# Fitting a helical minibinder to a Triparma methyltransferase

A binding site built largely from loops poses a mixed chemical problem. Backbone groups and hydroxyls need hydrogen-bond partners, while the greasy side chains beside them favor being shielded from water. Here, a 66-residue minibinder faced such a site on an S-adenosyl-L-methionine-dependent methyltransferase from Triparma.

Nothing was measured at the bench: all structures and effects on binding were computed.

Target sequence: MWSKGLQPKSSFDNGGPSPALILSMSEIQKTLPTLASTSPKKRALVPGAGRAYDAYYLASLGYESFAVDLSPTACIEARKWLVTQPSVSGTVTVLEGDFFSLDLGSPFDLIWDCTFLCALDIPARGIWARRTSELLDSSGVLLSLVFPITDSKPETEGPPYPLTVSLVEGLLLNEGLMSVGIREYTKGTHMPRMPHFGNAVVTFKKSK

Starting binder: MLTPEELKEEARERLLEIAKNTKAEKLPASAQFIQIMKWFMAYVYETGDDEYFEEAFDLMRELVKS

Predicted starting complex, target first:
């Protein structure tokens, strides 16, 4: 535990990226060196990014990161936070808009879906899978945090709605995306605990 | 230095403020939940304080349903 107490605004202004993303990008540096190389520049998308911490982390790795959020307030706060951050080799663009319809330009080399899918109404899951596939470059990678994984709540109760790895794999396979790696996280001393819930990051690539 | 109870109350007040703002934006429940969850996750990542996560999680769910 820190030796100093919580300071005013520090939890808003000095939050950090998801440990699951950090661990996943460390694995990508080992196993997918072409994606990890950002010369030429690679584009990364974070749907429902809100606070832009994950998008900024990806920018610190050299990505041209796009943080998309429907909330005007989230976008304002993200831009204010970004102005206070050190320059990095990549970029962050904050886009206020609907992930499902916004013109996001060229396909992405990396998409990080964290707490976005589990917030969607169940009928929107297939639409999410189609949209995500359309946004992903043919050589691109989707990192999907499957959360919450639990037996203790009905599958129809949410948000967040319970997910399983096989459910997400099925959704994405219907849209031509194959699971190529799974990293499951349990309670640990170095990761945020999810109360009573499992989580996993599943890596997907387009099947050709 | 804030006690554990004072930290919990500060987190609760911040969650309520975010919920009020996202409702004023008239966002869908999914977008409201994403915003609230992202702010709370940043709190947990920064402080390492996950003791009250379950209570805050149930509060977040209630806030988007109302």

A script chose the replacements and applied them to the template, meaning the best binder so far.

## Design 1: E25L/E46L

E25L/E46L ranked far lower than the starting binder. Binder E25 had hydrogen-bonded to target S71 and T73, while E46 rested against target S11. Leucine's side chain cannot form hydrogen bonds, a plausible cost, but the variant could not be placed reliably and either replacement could have contributed.

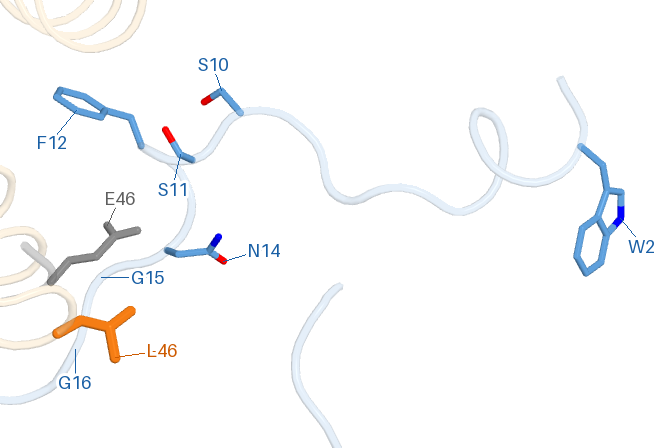
E46L near target S11, F12 and G15, with the old side chain gray, the new one orange and target residues blue. Only one of the repeated predictions is pictured each time, with dashes for its possible hydrogen bonds; the discussion ignores those that don't recur across predictions.

## Design 2: K38F/K65R

K38F/K65R was predicted to destabilize the complex greatly. Binder K38, on helix 2, had donated a hydrogen bond to the backbone of target C114, whereas K65 had no consistent partner. That makes K38F the likelier culprit, although it was not tried alone and no trustworthy binding geometry emerged.

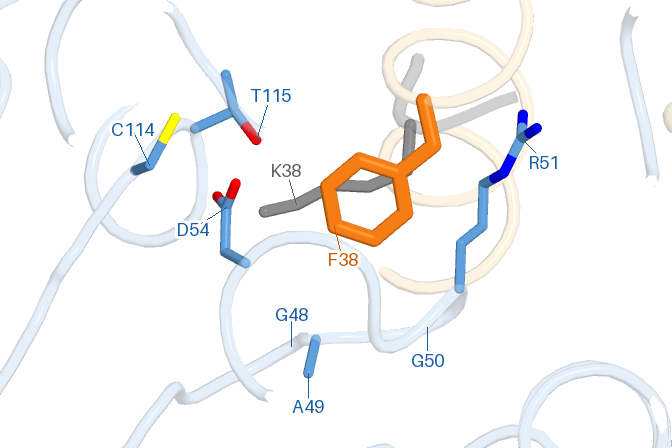
K38F, overlaid on the template's pose, near target R51, D54, C114 and T115.

## Design 3: A29E/E46A

With A29E/E46A, the modelled interface improved, and this became the template. Binder position 46 traded target S11 for G15, while the previously unengaged position 29 put a negative charge near target D121, normally an unfavorable pairing. The binder shifted, its D50 gaining a hydrogen bond to the backbone of target R193 and its V64 leaving target P159. The smaller alanine may have allowed better seating, but neither replacement was isolated.

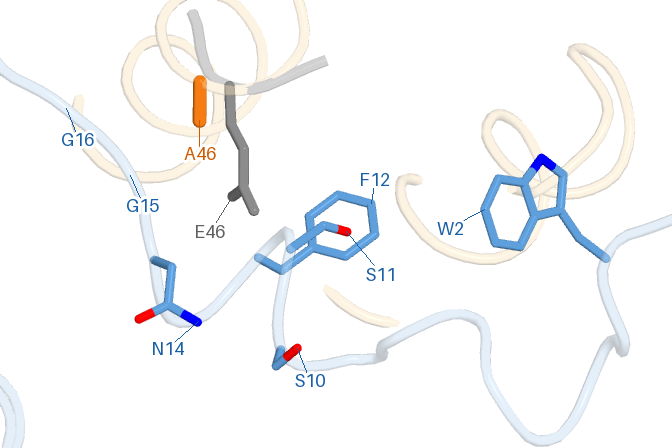
E46A beside target S11, N14, G15 and G16.

## Design 4: T22A

The T22A design was predicted to bind more tightly and was carried forward. Neither side chain at this helix 1 position steadily touched the target. Elsewhere, binder R14 met target F12, and binder Q35 left target A74 to lie against S71 and hydrogen-bond to D69. Alanine favors helices more than threonine does, so the benefit may have come indirectly through the binder's fold.

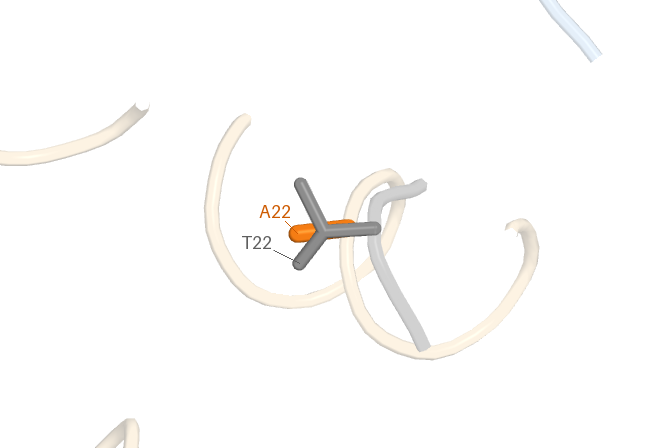
T22A, with no target residue near enough to draw.

## Design 5: L27R

L27R ranked far below the template. In the loop before helix 2, binder L27 had nestled against target L70 and S71. Arginine probably suited this spot poorly because its charge is costly to bury beside a leucine, though the variant's position was too uncertain to show new contacts.

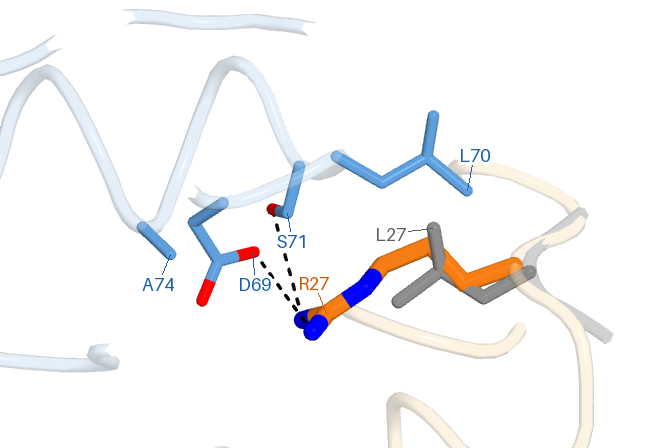
L27R near target D69, L70, S71 and A74.

## Design 6: E25L/L27F

Much weaker binding was predicted for E25L/L27F, which found no dependable placement. It removed the glutamate that bonded to target S71 and T73 and put a bulkier ring where leucine had met target L70. With both changed together, the design could not show whether phenylalanine alone was tolerable.

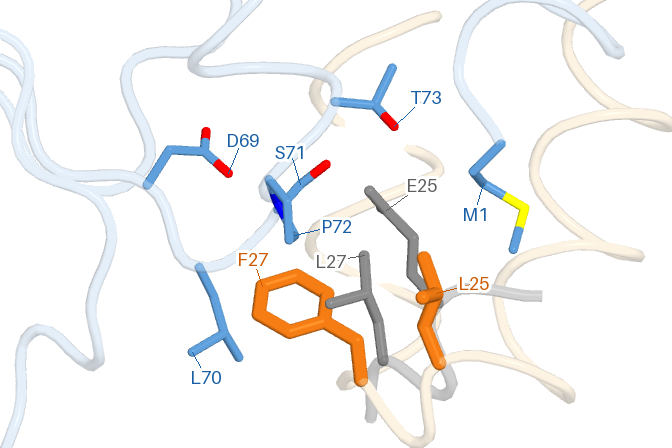
E25L/L27F, overlaid on the template's pose, beside target L70, S71, P72 and T73.

## Design 7: M37R

The modelled interface deteriorated sharply with M37R. On helix 2, methionine had contacted target T115 and F147, but arginine kept only T115. The binder moved, losing the bond from its K38 to target C114 and contacts with target Y53 and S18. A charged group in this largely nonpolar niche probably displaced the helix.

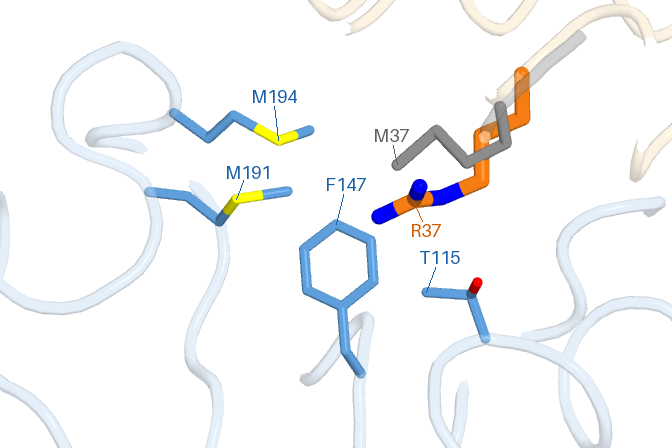
M37R among target T115, F147, M191 and M194.

## Design 8: E54P/V64A

E54P/V64A was predicted to be strongly destabilizing to the complex. Binder E54 had hydrogen-bonded to target H196, whereas proline only grazed target R193. Alanine at binder position 64 barely reached target P159, which valine had contacted in the template, and binder M37 lost target F147. Proline may also have distorted helix 3, but these costs could not be separated.

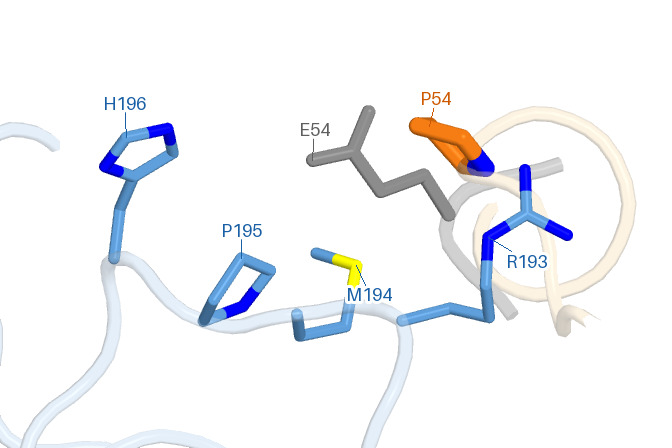
E54P near target R193, M194, P195 and H196.

## Design 9: E17D/W39Y

E17D/W39Y left predicted binding essentially unchanged, so the template stayed. Binder W39 had leaned on target F12, while tyrosine instead lay against target R51 and hydrogen-bonded to it. Binder A11 picked up target F12, and position 17 lost a faint contact with target G5. Gains and losses may have cancelled.

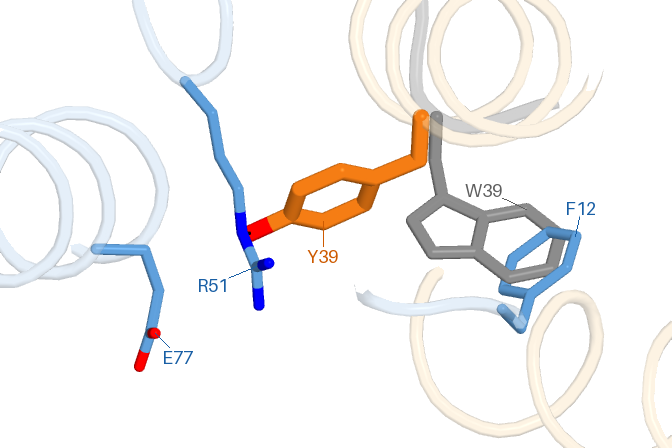
W39Y with target F12, R51 and E77.

## Design 10: E25V

On its own, E25V was predicted to make the binder bind far more weakly, and no reliable arrangement emerged. Valine could not reproduce the glutamate's hydrogen bonds from helix 1 to target S71 and T73, including the T73 backbone. Together with both E25L designs, this suggested that those bonds were an important anchor.

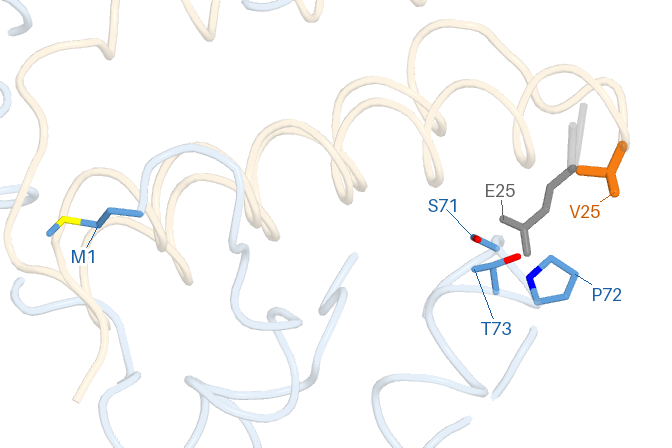
E25V beside target S71, P72 and T73.

## Design 11: A24R/F53L

A24R/F53L ranked about level with the template and was not kept. Binder position 24 had no lasting target contact before or after. On helix 3, leucine preserved the phenylalanine's contact with target M194, suggesting that a smaller hydrophobic side chain could serve there.

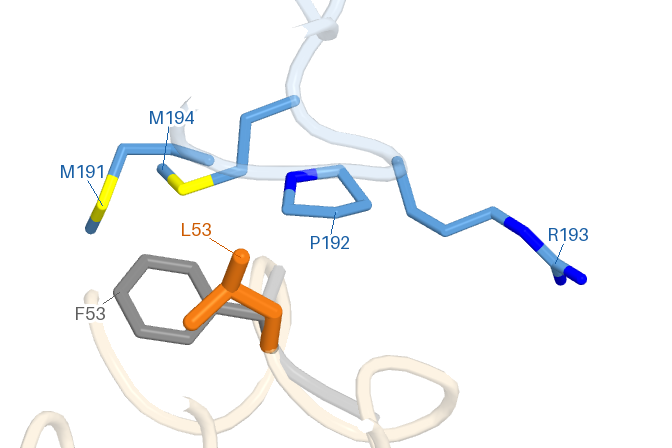
F53L near target M191, P192, R193 and M194.

## Design 12: N21S

N21S made little difference to predicted binding and was set aside. This helix 1 position went from brushing target M1 and W2 to brushing target T73. Binder Y45 gained hydrogen bonding to target H190, while binder R14 lost target F12. New hydrogen bonds evidently did not guarantee a higher rank.

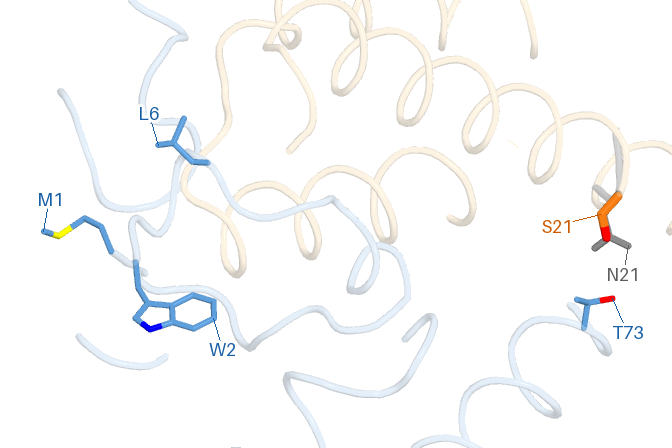
N21S with target M1, W2, L6 and T73.

## Design 13: S30Y/A42N

S30Y/A42N was predicted to stabilize the complex and became the template. Binder S30 had touched target A119 and L120, and tyrosine kept both while reaching target F100 and F116. Farther along helix 2, asparagine exchanged alanine's packing against target Y53 for glancing contacts with target F12, G15, G16 and Y53. Binder F53 also gained target F197. Fuller coverage of the hydrophobic patch by tyrosine is an appealing explanation, but the credit belongs to the pair.

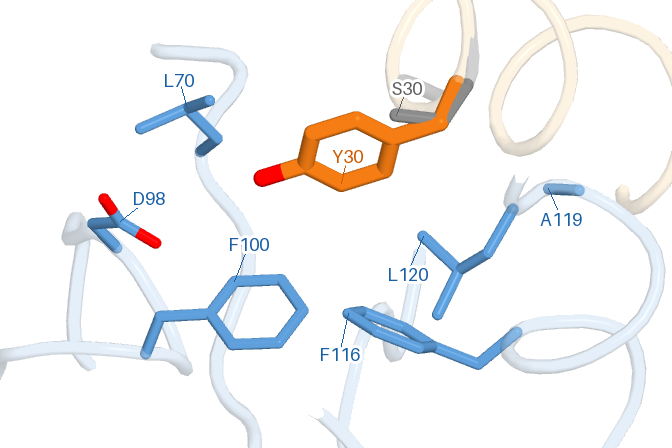
S30Y among target F100, F116, A119 and L120.

## Design 14: E17S

The modelled interface held steady with E17S, which was not adopted. The helix 1 glutamate had only skimmed target G5 and L6, and serine had no regular partner, so there was probably little to lose. A new hydrogen bond between binder K65 and target Y161 brought no evident advantage.

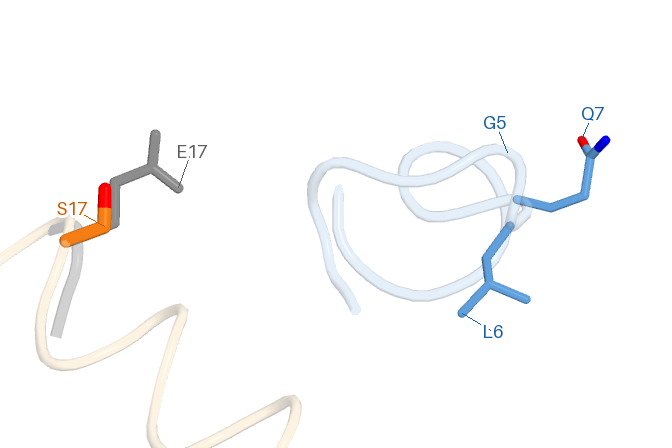
E17S near target G5, L6 and Q7.

## Design 15: R14H/D50E

For R14H/D50E, the ranking hardly moved, and the template was retained. Binder R14 had touched target L6 and formed a salt bridge with target D13, but also sat near the positive target R51. Histidine merely grazed target S10, so lost attraction may have been offset by relieved repulsion. Binder loop position 50 traded target P195 for marginal contacts with P192 and R193.

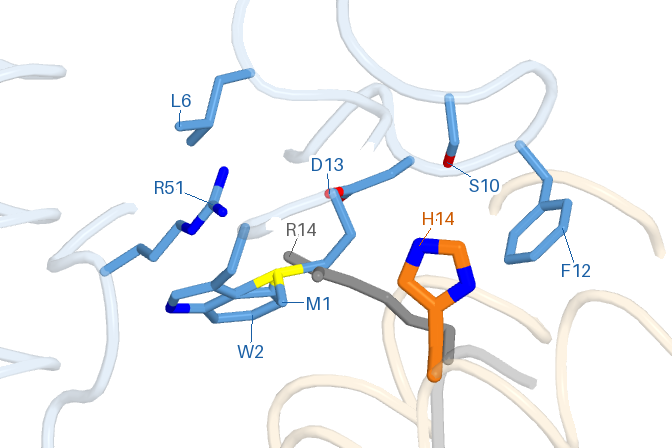
R14H near target L6, S10, D13 and R51.

## Design 16: N21S/I34L

N21S/I34L was predicted to bind about as tightly as the template and was not carried forward. Serine gave up the hydrogen bond that binder N21 now made to target T73. On helix 2, leucine lost isoleucine's contact with target G48 but kept F116 and A119, which may have been enough.

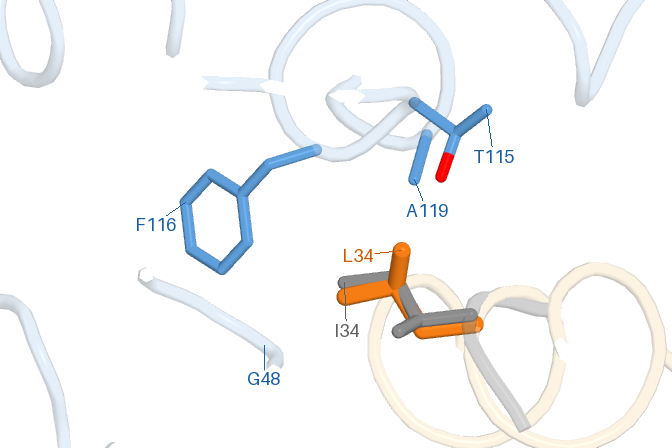
I34L beside target G48, T115, F116 and A119.

## The best design: T22A/A29E/S30Y/A42N/E46A

Design 13 was the best overall. It ranked far higher than the start, and its interface was predicted with confidence.

Final binder: MLTPEELKEEARERLLEIAKNAKAEKLPEYAQFIQIMKWFMNYVYATGDDEYFEEAFDLMRELVKS

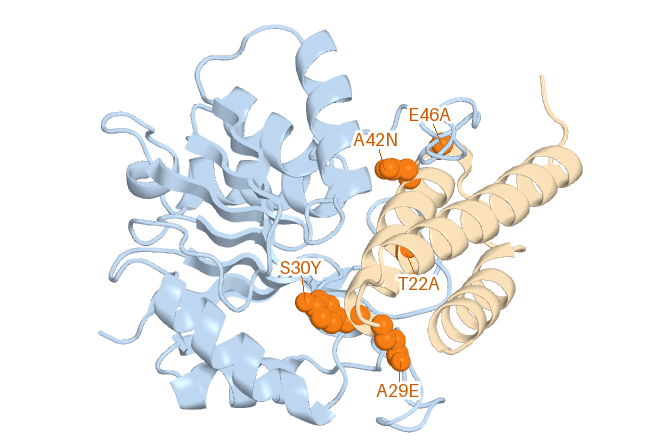
The final complex, with the target pale blue, the binder pale orange and side chains that differ from the start as orange spheres.

## What this target wants

The predictions favored a hydrophobic face on binder helix 2: Y30, F33 and I34 around target F116 and A119, and M37 against target T115 and F147. Binder L27 covered target L70, while F53 and F57 extended the face toward target F197. In paired replacements, leucine appeared acceptable at binder positions 34 and 53, as did tyrosine at 39.

Around that face, they favored well-placed polar groups: glutamate at binder position 25 for target S71 and T73, and probably lysine at 38 for the target C114 backbone. Alanine was favored at binder position 22 and, alongside A29E, at 46. Binder positions 14, 17 and 21 were more forgiving.

The predictions argued against nonpolar side chains at binder position 25 and arginine at 27 or 37. Less certainly, because each came with another replacement, they also disfavored phenylalanine at 38 and proline within helix 3.